Side-chain edits to a minibinder against a universal stress protein

The target was a universal stress protein from Bacilli, with the sequence: MFSFYSRIVVAYDGSDLGKKALEMAKSLAKQDEKVEVHVLHAIYHGFGADYGLYEGFREKEQEKLESILDEAKEVMKDLPNKVDYVVLKGNPSEMILEYSRNRDIDLIIMGSRGLSKIKELVLGSVSYNIVQHAQCPVLIAK

The starting design was a 76-residue minibinder: DYLIFAFKGKKNGKEAIFIIIINKKKVSEDELFRIVALGKILHIKKTGEPIEIKYEDNAEEVLKEMEKAIEEYEKQ

In silico complex, binder last:
């Protein structure tokens, strides 16, 4: 049944919705040990970021990154599948889309805030951009 | 809690993005996995506009519609 998916991406940002996305990816990957899971975390510095001038800020960002990766590894630790943990630098939606194209990813999983009502579907800017441009289906945890 | 499953497909010869909103309390894990698997089969790589949104909390109806769409693809 699940043999239709070979490589899945899960975008993890350290949030509770991100953890729901990780657990969904784990549940799907358990169906077939040949499924590869790619856990992506994008670091986006945005407008005006200049980390060369503030060493304490860089140390805090490194600690946060390690914590986010450790959390993801804890969720996935008992999964027999191949799991890659990847840090991307840049705009989250652009980096996730580029990674997914380059690796022939066939499912993207992520969390998203901002759904106000079922009839008035509202996706966050990252999830909207990914849904619009992905070459594969997208599964979003709310 | 809800899951949103999005894939690109065809309806009436037009390509669109289909969005299925699923109430996790009313859909079993097996039903969700079947919906996701059928989405891979239906997915085409083109960008679709307009977006068609289906508000479903009945997995059997979602699965029936997806299976029907697959049969129509195979007739082409």
């Amino acid at each position: 049944m699940f043999s239709f998916y070979s490589r899945i991406v899960v975008a993890y940002d350290g949030s509770d919705l991100g953890k729901k996305a990780l657990e969904m990816a784990k549940s799907l990957a358990k169906q077939d040990e040949k499924v590869e899971v790619h856990v992506l975390h994008a670091i986006y510095h945005g407008f005006g970021a200049d980390y060369g001038l503030y060493e304490g800020f860089r140390e805090k960002e490194q600690e946060k990154l390690e914590s986010i990766l450790d959390e993801a590894k804890e969720v996935m630790k008992d999964l027999p599948n191949k799991v890659d943990y990847v840090v991307l630098k840049g705009n989250p939606s652009e980096m996730i889309l580029e990674y997914s194209r380059n690796r022939d990813i066939d499912l993207i999983i992520m969390g998203s805030r901002g759904l106000s009502k079922i009839k008035e579907l509202v996706l966050g800017s990252v999830s909207y951009n990914i849904v619009q441009h992905a070459q594969c289906p997208v599964l979003i945890a709310k | 809690d809800y899951l949103i499953f999005a894939f690109k497909g065809k309806k009436n010869g037009k390509e669109a993005i289909f969005i299925i909103i699923i109430n996790k309390k009313k859909v079993s894990e097996d039903e969700l996995f079947r919906i996701v698997a059928l989405g891979k089969i239906l997915h085409i790589k083109k960008t679709g506009e307009p977006i068609e949104i289906k508000y479903e909390d009945n997995a059997e109806e979602v699965l029936k519609e997806m299976e029907k769409a697959i049969e129509e693809y195979e007739k082409q």

The site centred on the target's C-terminal strand, V138 to K142, and the loop leading into it. The binder's first strand paired with this edge through backbone hydrogen bonds, while its first helix lay against target M24, L28, F4 and Y5. All structures and binding effects described here were computed rather than measured. Each mutant was made from, and compared with, the working design, meaning the best found up to that point.

The first mutant carried V36L in the binder's helix, where valine had touched target Y5, L107 and L139. The edit was predicted to strengthen binding and was kept. Leucine retained the backbone hydrogen bond to Y5 and the contact with L139, and reached target L28. The longer side chain probably filled this hydrophobic space better.

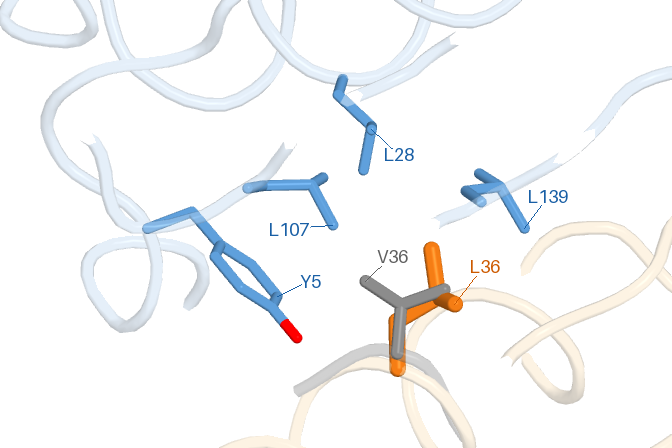
V36L beside target Y5, L28, L107 and L139, with the old side chain gray, the new one orange and target residues blue. In every panel, a dashed line is a polar contact in that particular model; a bond that most other predictions lack is treated as absent in the text.

Mutant 2 combined F33I and H43N. The helix residue F33 had rested against target M24, S27, L28 and Q31, while the loop residue H43 had hydrogen-bonded to the backbone of target Q135 and touched C136 and P137. Predicted affinity increased, and both edits were carried forward. I33 met target M1, F2 and Q31, and N43 preserved the hydrogen bond. A better fit against the target's N-terminus is plausible, but neither edit was tested alone.

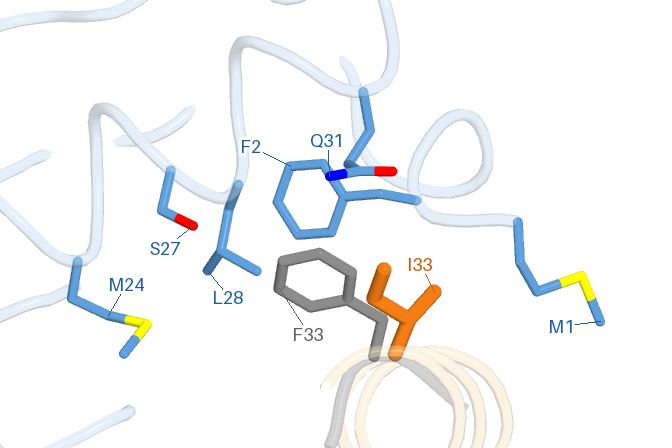
F33I with target M1, F2, M24, S27, L28 and Q31.

Mutant 3 introduced A37V at a helix position facing target F4. It was predicted to be neutral and was not adopted. Valine touched the same ring, while neighbouring contacts were both gained and lost, so the added bulk apparently brought no net benefit.

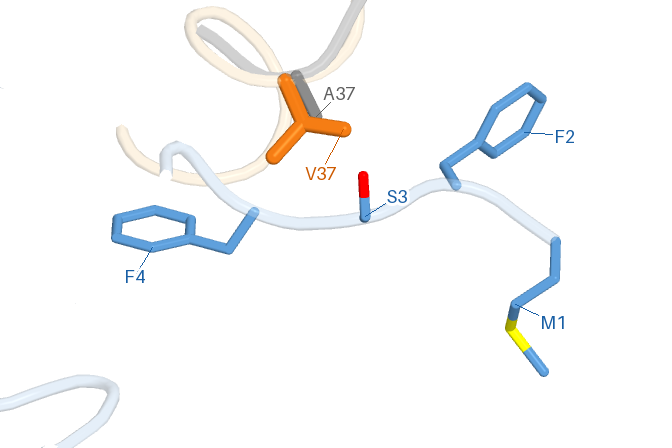
A37V with target M1, F2, S3 and F4.

In mutant 4, F7M replaced a first-strand phenylalanine that lay against target P137. Computed binding went down, and F7 stayed. Methionine only grazed the proline. Aromatic rings stack well on proline, and a flexible chain probably could not supply the same flat surface.

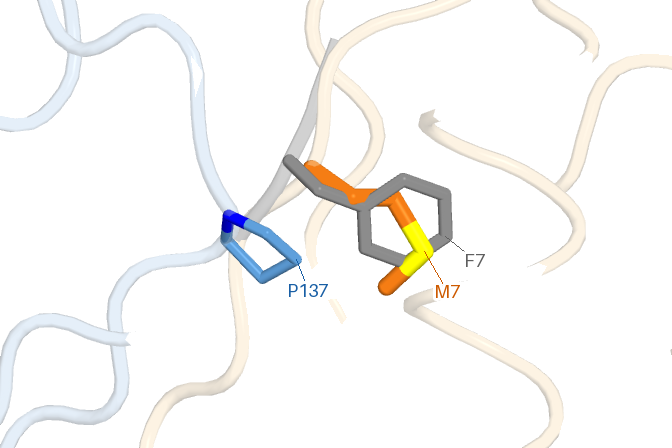
F7M beside target P137.

Mutant 5 carried I19L, K45G and I51E. The strand residues I19 and I51 had no stable contact with the target in the working design, and the loop residue K45 touched target Q135. The combination was predicted to be beneficial and became the working design. L19 met target L121, whereas G45 and E51 made no lasting contact. Elsewhere, binder K24 reached target M24, and binder E29 hydrogen-bonded to target S27. The gain may reflect a general resettling of the interface and cannot be assigned to one edit.

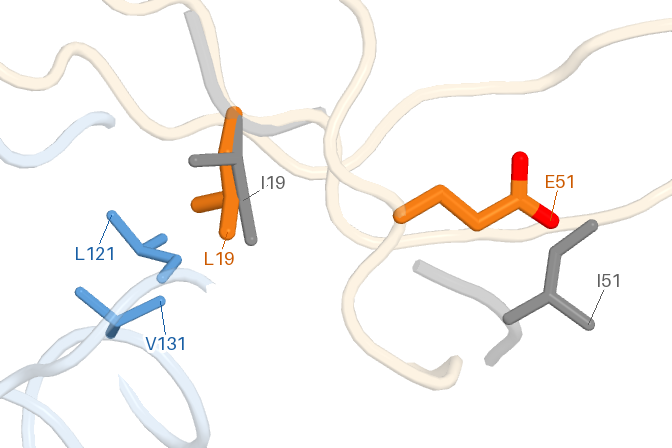
I19L and I51E with target L121 and V131.

Mutant 6 paired I33V with E52S. I33 now touched target F2, F4 and Q31, while E52, on the third strand, had no persistent partner. Predicted affinity was essentially unchanged, and neither edit was kept. V33 lay against target M1 and F2, and S52 remained out of contact. Either branched side chain seemed adequate at position 33.

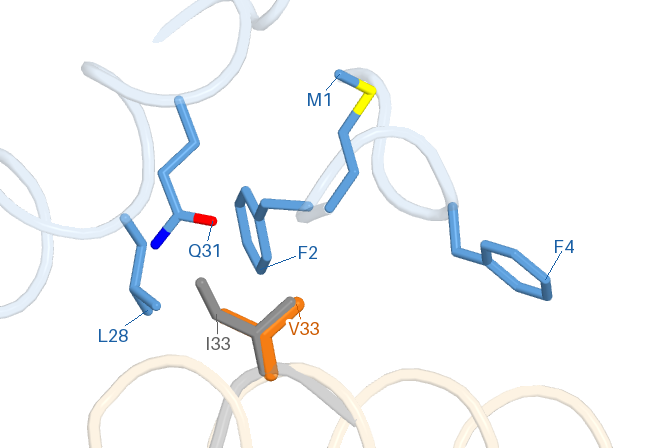
I33V with target M1, F2, F4, L28 and Q31.

Mutant 7 placed aromatics on two strands through L3F and L19W. L3 had contacted target M24, L139 and A141, and L19 had contacted target L121. The pair was predicted to be neutral and was set aside. F3 added target I140, and W19 added target L123, Y128 and V131. These wider contacts do not explain the result, and show that touching more of the target need not improve a design.

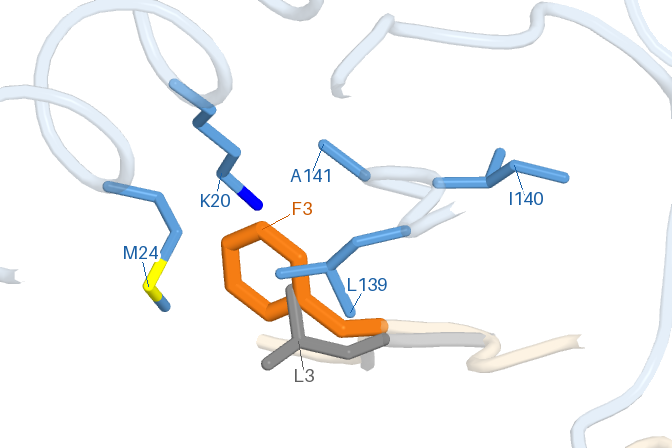
L3F with target K20, M24, L139, I140 and A141.

Mutant 8 combined K8T and L36D. K8 had hydrogen-bonded to the backbone of target Q132 and A134, and L36 had sat among target F4, Y5, L28 and L139. The mutant was predicted to bind far more weakly and was discarded. No reliable bound arrangement emerged, so new contacts could not be described. Burying a carboxylate among hydrophobic groups is costly, and threonine is probably too short to replace the lysine's bonds. Either could have contributed.

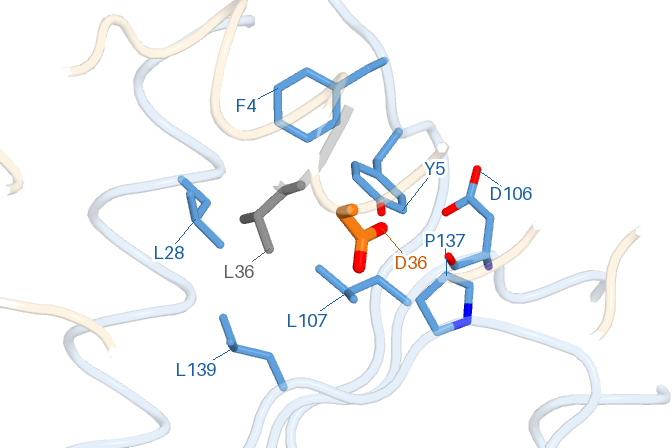
L36D laid onto the earlier design's pose, with target F4, Y5, L28, D106, L107, P137 and L139.

Mutant 9 made the single edit I21E on the second strand, where isoleucine only brushed target L121. It was predicted to weaken binding and was rejected. E21 formed a salt bridge with target K142, but binder D1 lost its bridge to target K20, and binder E29 its bond to target S27. The new ion pair apparently did not repay these losses or the cost of a charge near L121.

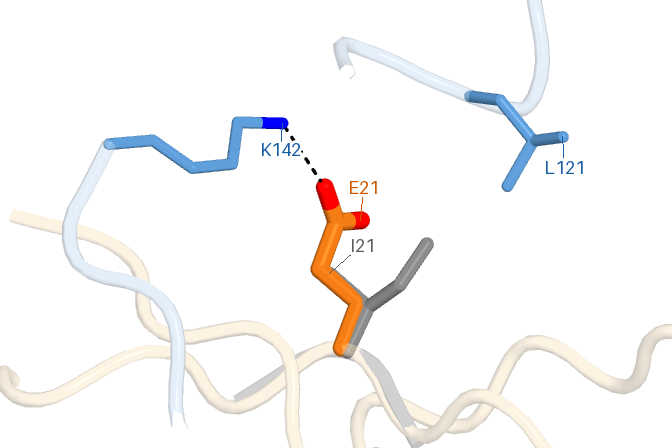
I21E with target L121 and K142.

Mutant 10 carried I21V, L36A and K40Q. I21 lay at the fringe of target L121, and L36 occupied its hydrophobic pocket. K40, one helical turn further on, touched target Y5, hydrogen-bonded to the backbone of target F4 and formed a salt bridge with target D106. Predicted affinity decreased sharply, and the edits were dropped. V21 remained marginal, while A36 and Q40 retained only Y5 as a partner. An underfilled pocket and the loss of the lysine's polar bonds are both likely causes.

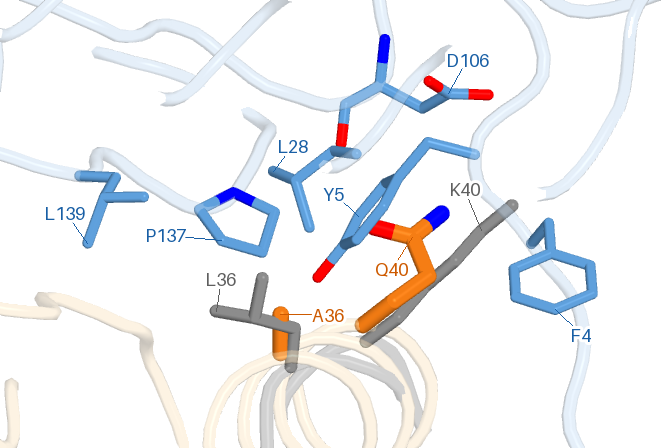
K40Q and L36A with target F4, Y5, L28, D106, P137 and L139.

Mutant 11 comprised A6R, F7L and P50V. A6 had faced target V131 and paired with the backbone of target V138, F7 had covered target P137, and P50 had skimmed target Y128. The set was predicted to be strongly deleterious and was not kept. R6 bonded to the backbone of target V131, Q132 and A134, but the pairing with V138 disappeared, as did the hydrogen bonds of binder K8 and N43. L7 lost the proline, and V50 scarcely reached target Q132. Arginine may have pried the strands apart, compounding the loss of the ring.

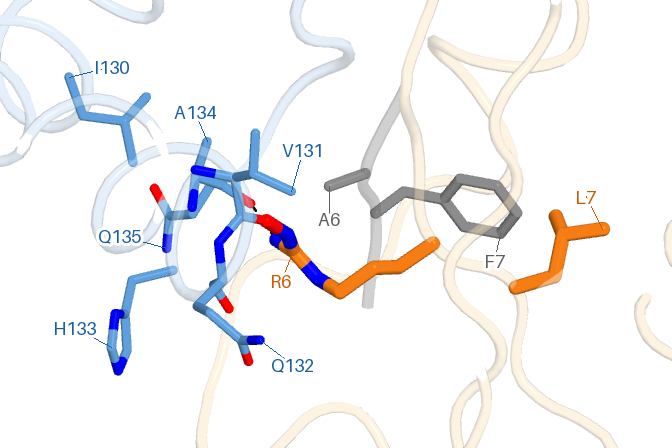
A6R and F7L near target I130 to Q135, with the old binder laid onto the new pose.

Mutant 12 joined D1E to E52R. The terminal D1 had formed a salt bridge with target K20, and E52 had no regular target contact. Computed binding stayed about level, so the working design was unchanged. E1 only loosely approached target K20 and K142, while R52 touched target L121 and bonded to the backbone of target K119. The loss and gain may have cancelled, or both may have mattered little.

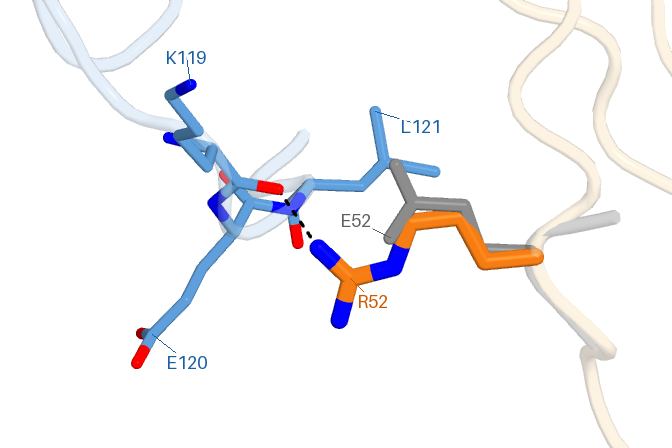
E52R with target K119, E120 and L121.

Mutant 13 altered the first strand with F5L and F7H. Both phenylalanines had contacted target P137, and F5 also lay on target L139. Computed binding fell steeply, and both original residues were retained. L5 made only glancing contact with target P137 to L139, and H7 made no consistent contact. The smaller leucine and more polar histidine probably left this hydrophobic ridge poorly covered.

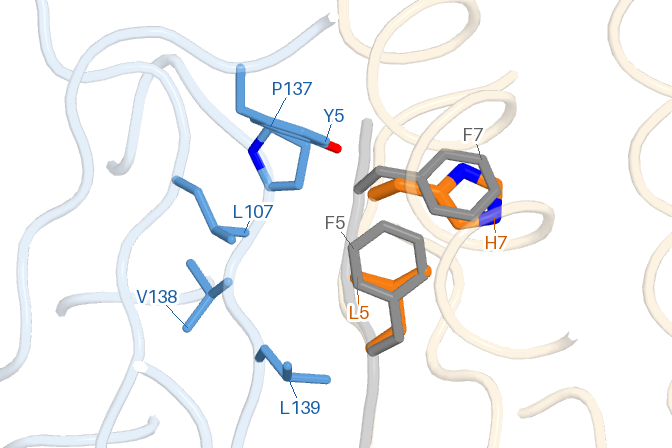
F5L and F7H with target Y5, L107, P137, V138 and L139.

Mutant 14 carried I4L and F5I. I4 had touched target L121 and K142 and paired with the backbone of target I140, while F5 spanned target P137 and L139. This mutant was predicted to bind much more weakly and was rejected. L4 kept its pairing and added target L123, but I5 no longer reached P137, and binder L3 and L36 lost their contacts with target A141 and L139, respectively. As in mutant 13, removal of the F5 ring is a likely cause, although it was never isolated.

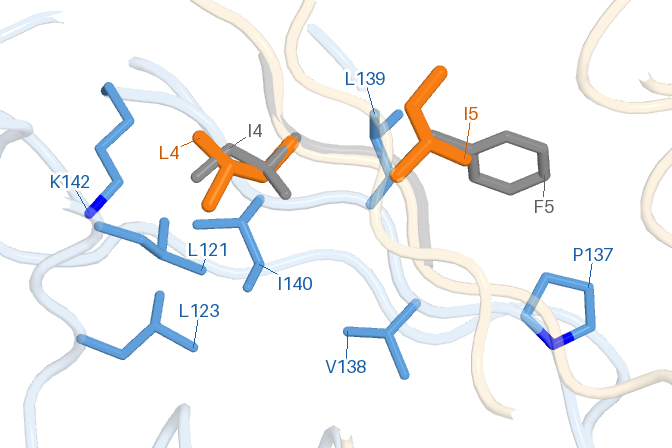
I4L and F5I with target L121, L123, P137 to I140 and K142.

Mutant 15 changed only one residue, through A6H, where alanine sat against target V131 and paired with target V138. The edit was predicted to weaken binding greatly and was discarded. H6 bonded to the backbone of V131, but the V138 pairing was lost, along with the bond from binder K8 to target A134. Histidine and arginine had thus both been accompanied by loss of the same pairing, suggesting that there is little room at this position.

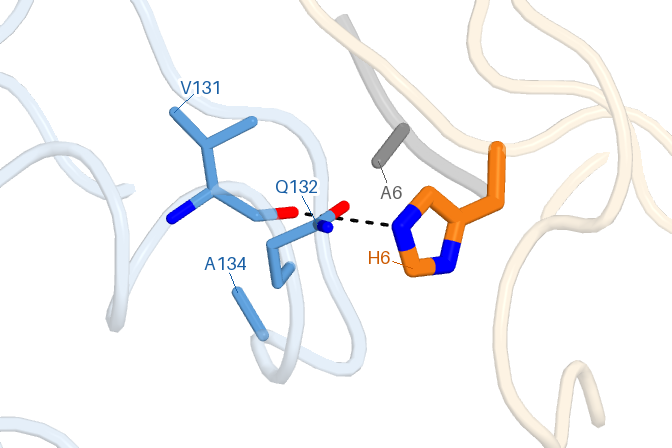
A6H near target V131, Q132 and A134, with the old binder laid onto the new pose.

Mutant 16 introduced I41M at a helix position with no stable target contact in the working design. Predicted affinity hardly moved, and I41 stayed. Methionine just reached target F4, probably too lightly to matter.

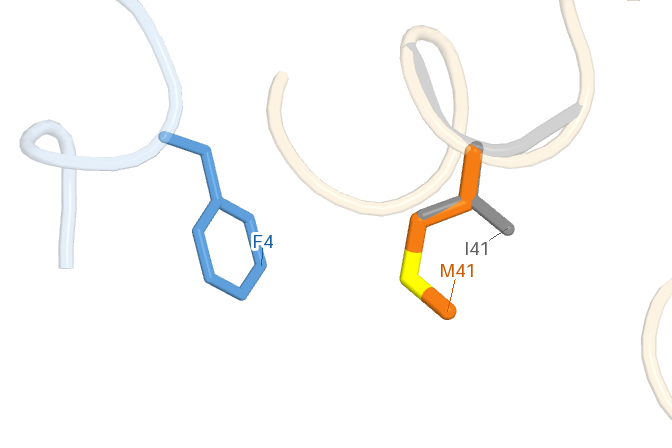
I41M beside target F4.

Mutant 17 combined the reversion L19I with Y55N. L19 had touched target L121, whereas Y55, on the fourth strand, no longer had a steady partner. The pair was predicted to be neutral and was not adopted. I19 also touched L121, and N55 stayed out of contact. This suggests that leucine at position 19 was not essential to the gain in mutant 5.

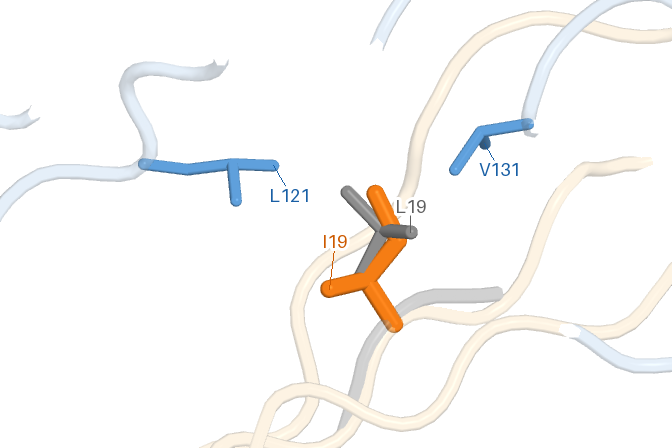
L19I with target L121 and V131.

The best design overall was mutant 5, which carried I19L, F33I, V36L, H43N, K45G and I51E. It had a confidently modelled interface and was predicted to bind far more tightly than the starting design. Its sequence was: DYLIFAFKGKKNGKEAIFLIIINKKKVSEDELIRILALGKILNIGKTGEPEEIKYEDNAEEVLKEMEKAIEEYEKQ

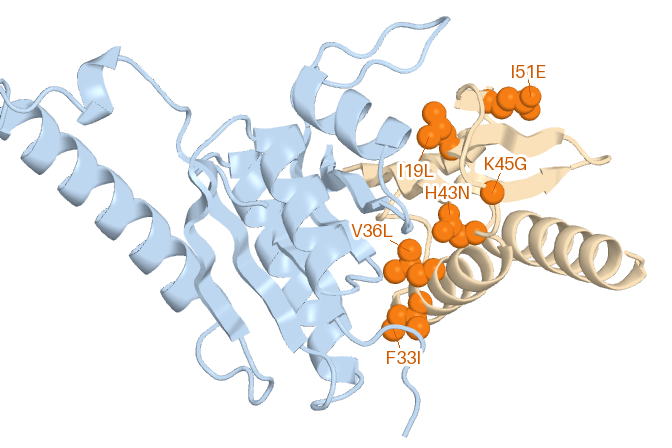
The final complex, with the target pale blue, the binder pale orange and side chains that differ from the start as orange spheres.

For this target, the predictions favor a binder strand whose positions 2, 4 and 6 pair with the backbone of target K142, I140 and V138. Position 6 is best kept small, like alanine, with phenylalanine at position 7, and probably at 5, to cover target P137 and L139. On the helix, they favor leucine at position 36, between target Y5, L28 and L139, and accept isoleucine or valine at 33. Lysines at binder positions 8 and 40, which bond to the target's backbone and, for K40, to target D106, appear worth keeping, although neither was changed alone. Binder positions 3, 19, 37, 41, 52 and 55 tolerated the substitutions tried. The changes to avoid, on these predictions, are bulk at position 6, loss of the rings over the target's proline, an acidic residue at 21 and, probably, a very small or charged one at 36.